Student: The target is a Cro/CI family transcriptional regulator from Enterobacterales: MLKRDLISHFGTATAAAKALGVSKSTVSLWKEIVPWQYALLAEKQTDGALTFDSKSYDKTNESAA

The starting binder is an antibody Fv: VH: QVQLVQSGAEVKKPGSSVKVSCKASGGSSTDYNIHWVRQAPGQGLEYLGYIYIGFGNTNYNEKFKGRVTITADKSTSTAYMELSSLRSEDTAVYYCARRDSGEKGPSLAYWGQGTMVTVSS VL: DVVMTQSPLSLPVTLGQPASISCRSSQSLLTYGGDNLLYWFQQRPGQSPRRLIYKASNRDSGVPDRFSGSGSGTDFTLKISRVEAEDVGVYYCMQSSHYPPTFGQGTKLEIK

Predicted complex (target, then binder):
Amino acid sequence: MLKRDLISHFGTATAAAKALGVSKSTVSLWKEIVPWQYALLAEKQTDGALTFDSKSYDKTNESAA
Amino acid sequence: QVQLVQSGAEVKKPGSSVKVSCKASGGSSTDYNIHWVRQAPGQGLEYLGYIYIGFGNTNYNEKFKGRVTITADKSTSTAYMELSSLRSEDTAVYYCARRDSGEKGPSLAYWGQGTMVTVSS
Amino acid sequence: DVVMTQSPLSLPVTLGQPASISCRSSQSLLTYGGDNLLYWFQQRPGQSPRRLIYKASNRDSGVPDRFSGSGSGTDFTLKISRVEAEDVGVYYCMQSSHYPPTFGQGTKLEIK
């Protein structure tokens, strides 16, 4: 899940952070890819409008916050 | 055969609150959102917000911020929408809806029968 | 919020003739996944809305093939190739590419 897709869906980084129950600064620390735990949460919270792609998470992002 | 069954019609006074229930049945999973939509008489559809039944996470339309509260009872597969500080313009049919289990996005494949809420003095 | 604009708002049609309803969004509905999260609903008099089309162009199960959806980005169309008496009702587009989901104003389809 790309961070830009998450932000585009919710409109702002602040709105995306609120939807995931995290701070805006937490979202700002993410690189291009949403950490897999929050990508799974976002998929469920958007009813699948944002999708988790396991190939983007080839075990390198398992522990990311 | 997903079914969404809502509570019965209600008549409320201005300034009071209403709580509408939506019981989901016919599915085997709580892995979906219940969305709330309303329709004033002779008017269009307006989105209120959702709850994810599995974890109870909510998100509300900013237009209703501070007036709408959505909750769920996972054990009964029932969602609730409460609207406070009622005004006459809140008179509407209130619907719950959800996606088909195989779909992605808030696609609103299944709708409840609607609950008429009338706000009058 | 994304504004959804339907045209026309009232659509009188002769039985057996085609009908076309336009829906325009104030922002692109195309997601980076390549899907337009745009949906069409029919609401018959006295009933709950029924979904007809999902993701701009996909017909739901049980929806007659005379209904078709098309479009991408900001411009979308619902077409009925031959209007039948059972098609009377109000038609709504909805987007879910951007939170919150938003609806068009509705198009009331009537038989002349």

How does it sit on the target?

Tutor: The predictions cannot place it reliably. Structures and binding effects here are all computed rather than measured. H: and L: mark the antibody's heavy and light chains, each numbered sequentially, and residues without a prefix belong to the target. Each step mutates the incumbent, the best design so far.

Student: What does L:Y99L, in CDR-L3, do?

Tutor: It is predicted to be deleterious. An aromatic ring gives way to a branched aliphatic group, but neither design has a dependable pose to explain the result.

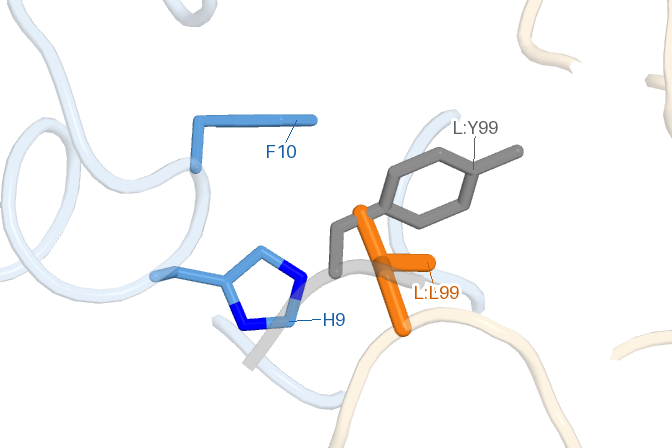
L:Y99L is shown with target H9 and F10, with the old side chain gray, the new one orange and the target's residues blue. Only one of the repeated predictions is pictured each time, with dashes for its possible hydrogen bonds; the discussion ignores those that don't recur across predictions.

Student: And H:Y32K, in CDR-H1?

Tutor: That variant is inferior by the score. It trades a ring for a flexible positive charge, and its placement remains uncertain.

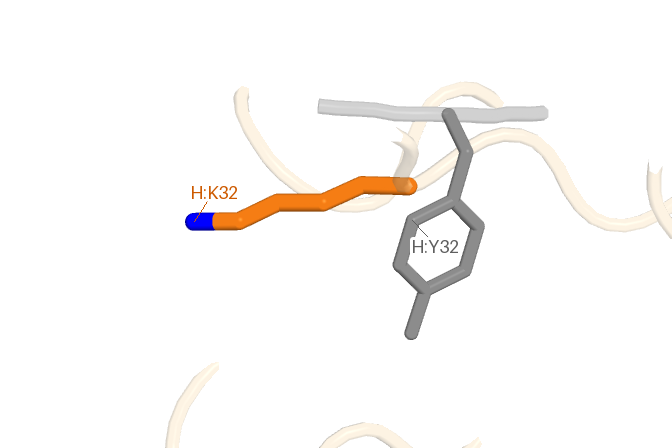
H:Y32K is shown with the old binder overlaid on the new pose and no target residue near enough to draw.

Student: What about H:D31W/H:N33Q, in the same loop?

Tutor: We expect a weaker binder. An acid becomes a bulky aromatic and an amide lengthens, and their effects cannot be separated.

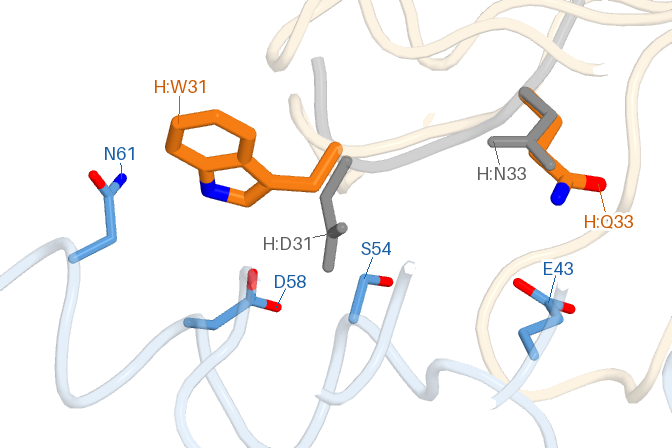
H:D31W/H:N33Q is shown with target E43, S54, D58 and N61, the old binder overlaid on the new pose.

Student: How does H:D31A fare?

Tutor: It is inferior to the start by the score. Alanine removes a negative charge, but there are no trustworthy contacts to interpret.

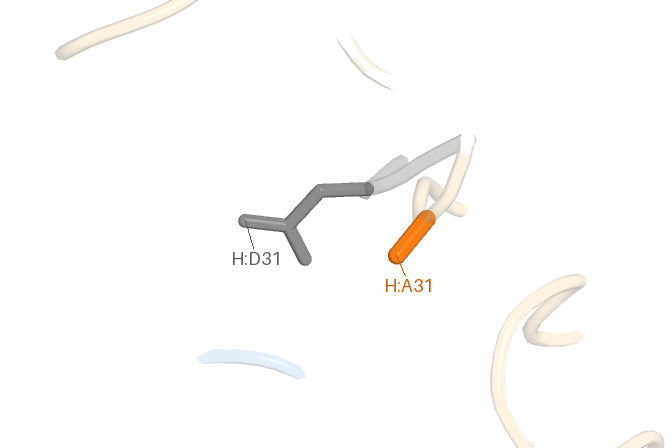
H:D31A is shown with the old binder overlaid on the new pose and no target residue within drawing range.

Student: And H:N33A?

Tutor: The prediction is deleterious. The side chain loses its ability to hydrogen-bond, and the pose is still unresolved.

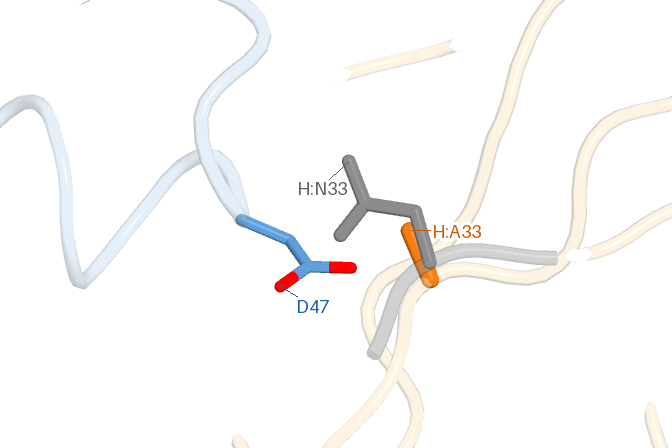
H:N33A is shown with target D47, the old binder overlaid on the new pose.

Student: What happens with H:Y50M, in CDR-H2?

Tutor: The modelled interface improves greatly. The antibody now takes a defined position, with H:M50 resting against Q45 and T46 at the end of a target helix. Flexible methionine plausibly fits where the broad, rigid tyrosine could not. This becomes the incumbent.

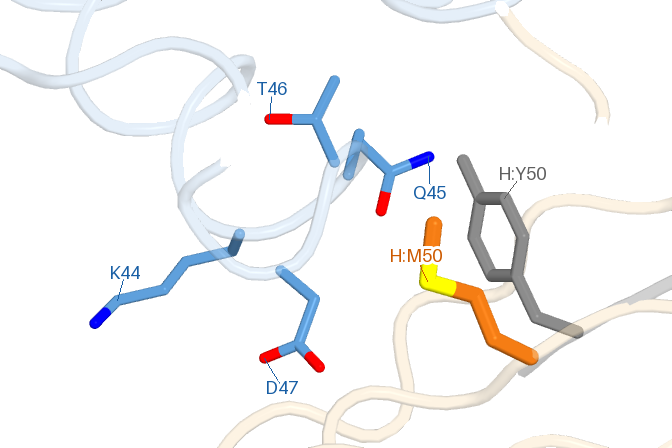
H:Y50M is shown with target K44, Q45, T46 and D47.

Student: And H:N57L, further along that loop?

Tutor: It is predicted to be deleterious. H:N57 only grazes L41 and Q45, whereas leucine lies against both and K44 too. The contacts don't explain the loss, but they show that extra packing need not help.

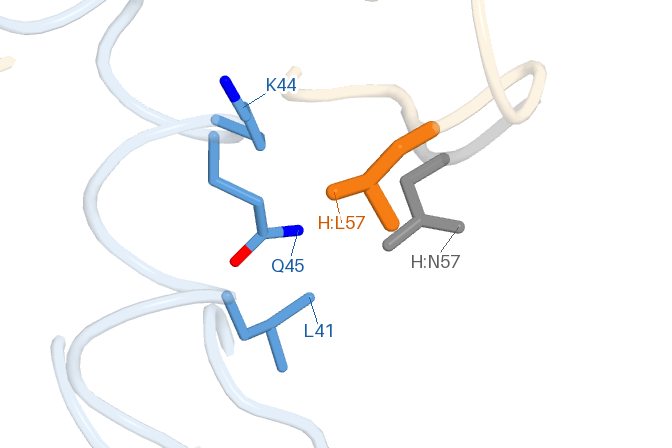
H:N57L is shown with target L41, K44 and Q45.

Student: What does H:H35Y do in CDR-H1?

Tutor: The modelled interface deteriorates sharply. H:H35 sits against the target's loop residue D47 and hydrogen-bonds to it, while the tyrosine variant has no reliable placement. The longer ring probably cannot reproduce that fit.

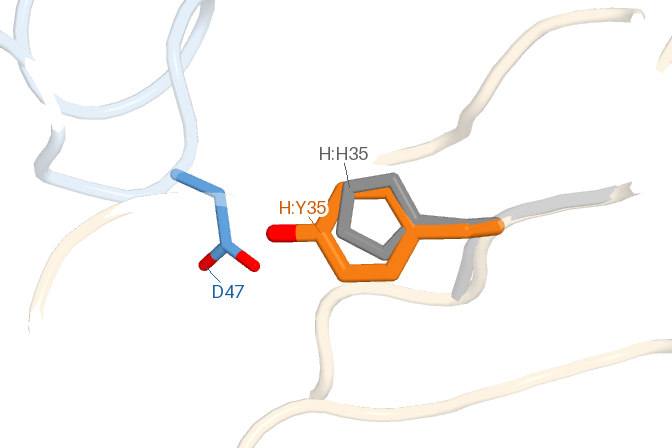
H:H35Y is shown with target D47, the variant overlaid on the earlier design's pose.

Student: How about L:Y99K?

Tutor: It is expected to be a much weaker binder. L:Y99 makes a backbone-to-backbone hydrogen bond with target H9 and leans on F10. With lysine the pose becomes uncertain, suggesting that a charged chain is a poor substitute for a ring beside F10.

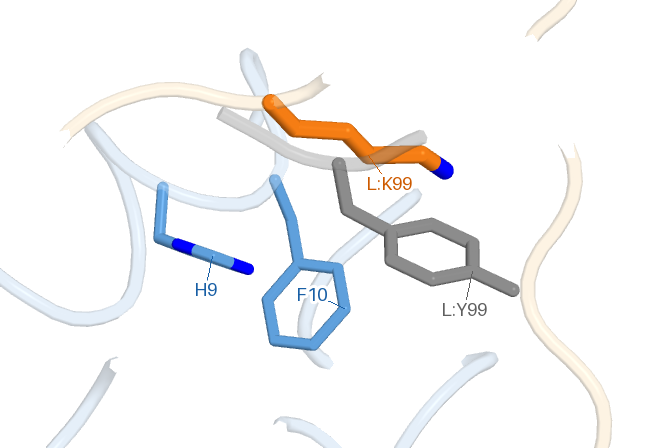
L:Y99K is shown with target H9 and F10.

Student: And L:S97L, also in CDR-L3?

Tutor: It is far inferior by the score. Both residues hydrogen-bond to target H9 through their backbone, so that contact doesn't account for it. Leucine may simply be too bulky for this part of the loop.

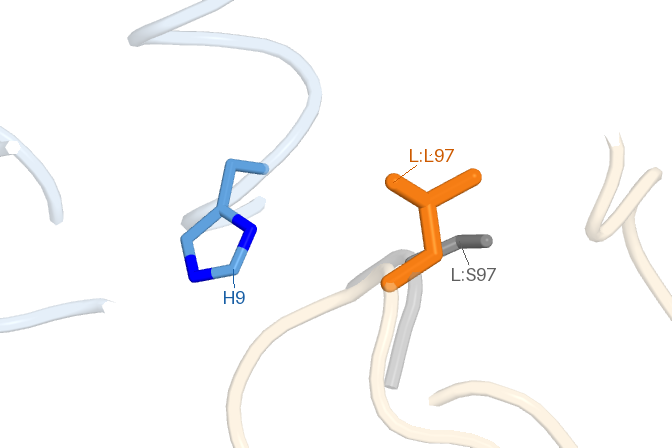
L:S97L is shown with target H9.

Student: What about H:N33H?

Tutor: It is predicted to be beneficial. Histidine keeps asparagine's hydrogen bond to the K44 backbone and its packing on D47, then adds packing against K44 and a hydrogen bond to D47. A compact polar ring seems able to engage both neighbours. The incumbent now carries H:N33H/H:Y50M.

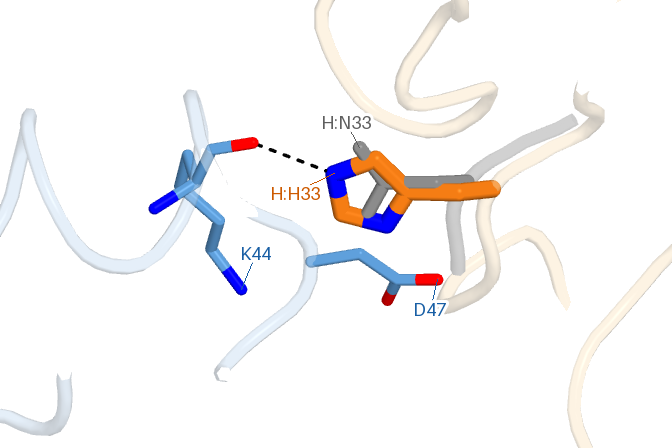
H:N33H is shown with target K44 and D47.

Student: How does L:G33R/L:Y99F do?

Tutor: The pair is superior by the score, and both are carried forward. In CDR-L1, glycine had no persistent target contact, while arginine reaches out to hydrogen-bond with T51 and the A49 backbone. L:F99 keeps tyrosine's contacts with target H9 and F10, so the hydroxyl looks dispensable. The new bonds are a plausible cause, but this step isolates neither mutation.

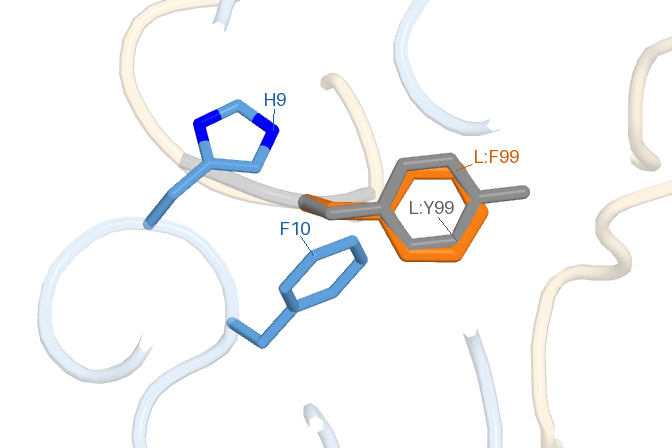
L:Y99F is shown with target H9 and F10.

Student: And H:H33Y?

Tutor: The prediction is strongly deleterious. Histidine's contacts with K44 and D47 give way to an unsettled pose. A ring alone appears insufficient, and histidine's smaller size and ring nitrogens probably matter.

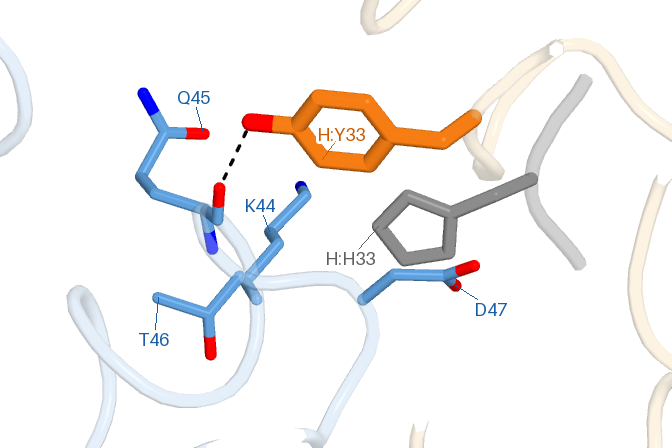
H:H33Y is shown with target K44, Q45, T46 and D47.

Student: What happens with L:F99L?

Tutor: The modelled interface deteriorates badly. Leucine retains the backbone bond and the F10 contact, and also touches target H9 and T46. Elsewhere H:K104 meets G48, L:Y32 meets L50, and H:K65 comes near the similarly charged K18. Losing the ring may shift the antibody unfavourably, which fits the poor showing of leucine and lysine here earlier.

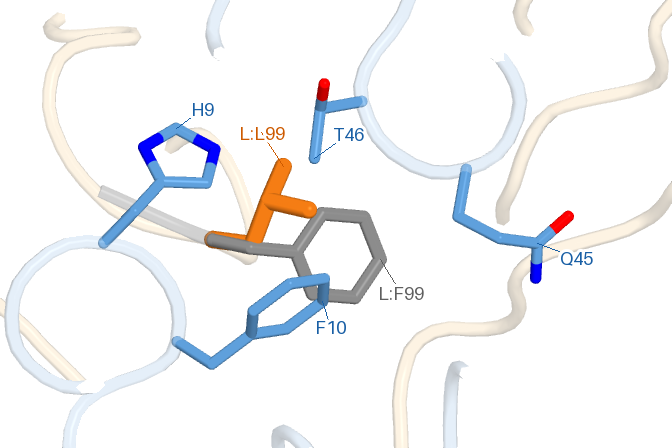
L:F99L is shown with target H9, F10, Q45 and T46.

Student: And H:N59T, in CDR-H2?

Tutor: It is predicted to be neutral. Threonine preserves the hydrogen bond to the Q45 backbone and adds one to its side chain. H:N57 also bonds to Q45, and L:F99 touches target H9. These additions bring no clear advantage, so the incumbent keeps H:N59.

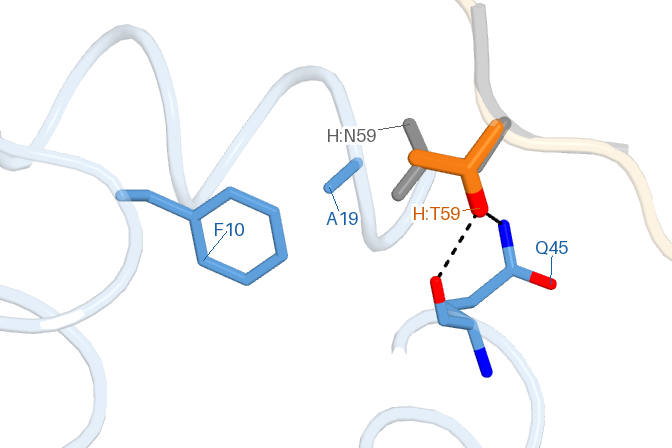
H:N59T is shown with target F10, A19 and Q45.

Student: What about H:H33N/L:Y32H?

Tutor: A weaker binder is expected. Asparagine gives up the K44 packing and the D47 hydrogen bond. In CDR-L1, L:H32 still lies against D5 but lacks tyrosine's bonds to the backbone and side chain of T51, and L:R33 loses its T51 bond too. New packing, of H:N57 on Q45, H:P106 on D47 and L:L37 on A49, apparently doesn't compensate. Since H:N33H helped alone, reversing it probably contributes, leaving the share of L:Y32H unclear.

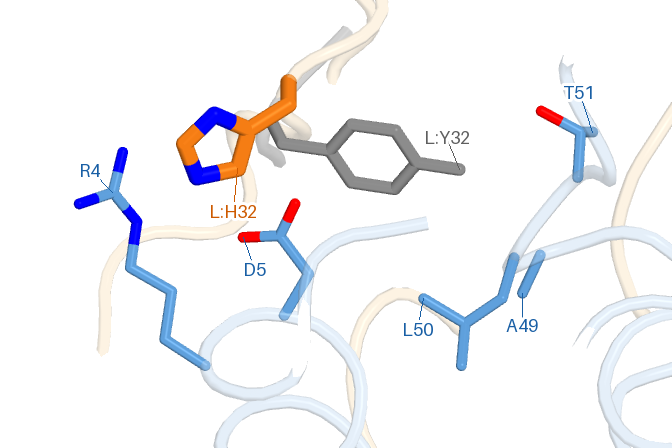
L:Y32H is shown with target R4, D5, A49, L50 and T51.

Student: And L:R33P?

Tutor: It is inferior by the score. Proline cannot donate arginine's hydrogen bonds to A49 and T51, and it makes no lasting target contact. Neighbouring L:Y32 loses its D5 packing and its bond to the T51 backbone, although L:L37 now touches A49 and L:F99 touches target H9. Proline may also be distorting the loop.

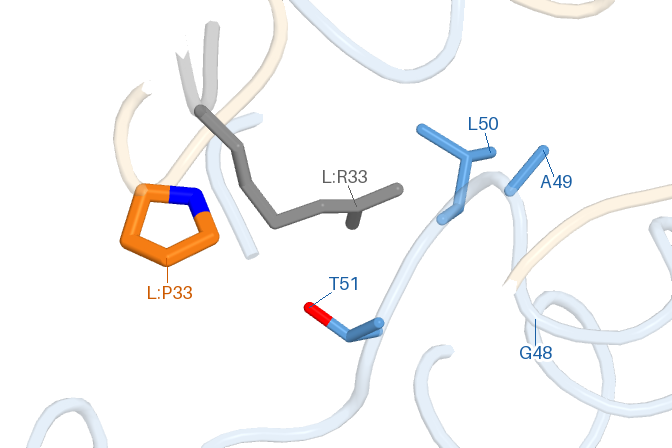
L:R33P is shown with target G48, A49, L50 and T51.

Student: Which design is best overall?

Tutor: The one carrying H:N33H/H:Y50M/L:G33R/L:Y99F. It has a confidently modelled interface and is expected to be a much stronger binder than the start.

Its sequence is: VH: QVQLVQSGAEVKKPGSSVKVSCKASGGSSTDYHIHWVRQAPGQGLEYLGMIYIGFGNTNYNEKFKGRVTITADKSTSTAYMELSSLRSEDTAVYYCARRDSGEKGPSLAYWGQGTMVTVSS VL: DVVMTQSPLSLPVTLGQPASISCRSSQSLLTYRGDNLLYWFQQRPGQSPRRLIYKASNRDSGVPDRFSGSGSGTDFTLKISRVEAEDVGVYYCMQSSHFPPTFGQGTKLEIK

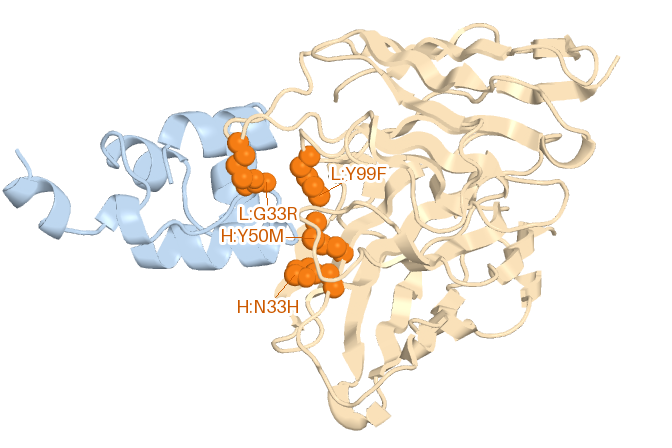
The whole final complex is shown with the target pale blue, the binder pale orange and side chains that differ from the start as orange spheres.

Student: So what does this target want from a binder?

Tutor: The predictions favor a heavy chain fitted closely to K44 through D47. Flexible, nonpolar H:M50 covers Q45 and T46, while H:T58 and H:N59 hydrogen-bond to Q45. D47 takes hydrogen bonds from H:H33 and H:H35 and a salt bridge from H:R99. The acids H:D31 and H:E62 pair with K44 and K18, respectively.

On the light chain, they favor an aromatic ring at L:99 against F10, a small serine at L:97 beside target H9, and the hydrogen-bonding reach of L:Y32 and L:R33 toward T51.

They argue against tyrosine at H:33, H:35 or H:50, leucine at H:57, L:97 or L:99, lysine at L:99 and proline at L:33. Side-chain size and shape appear to matter more here than simply adding contacts.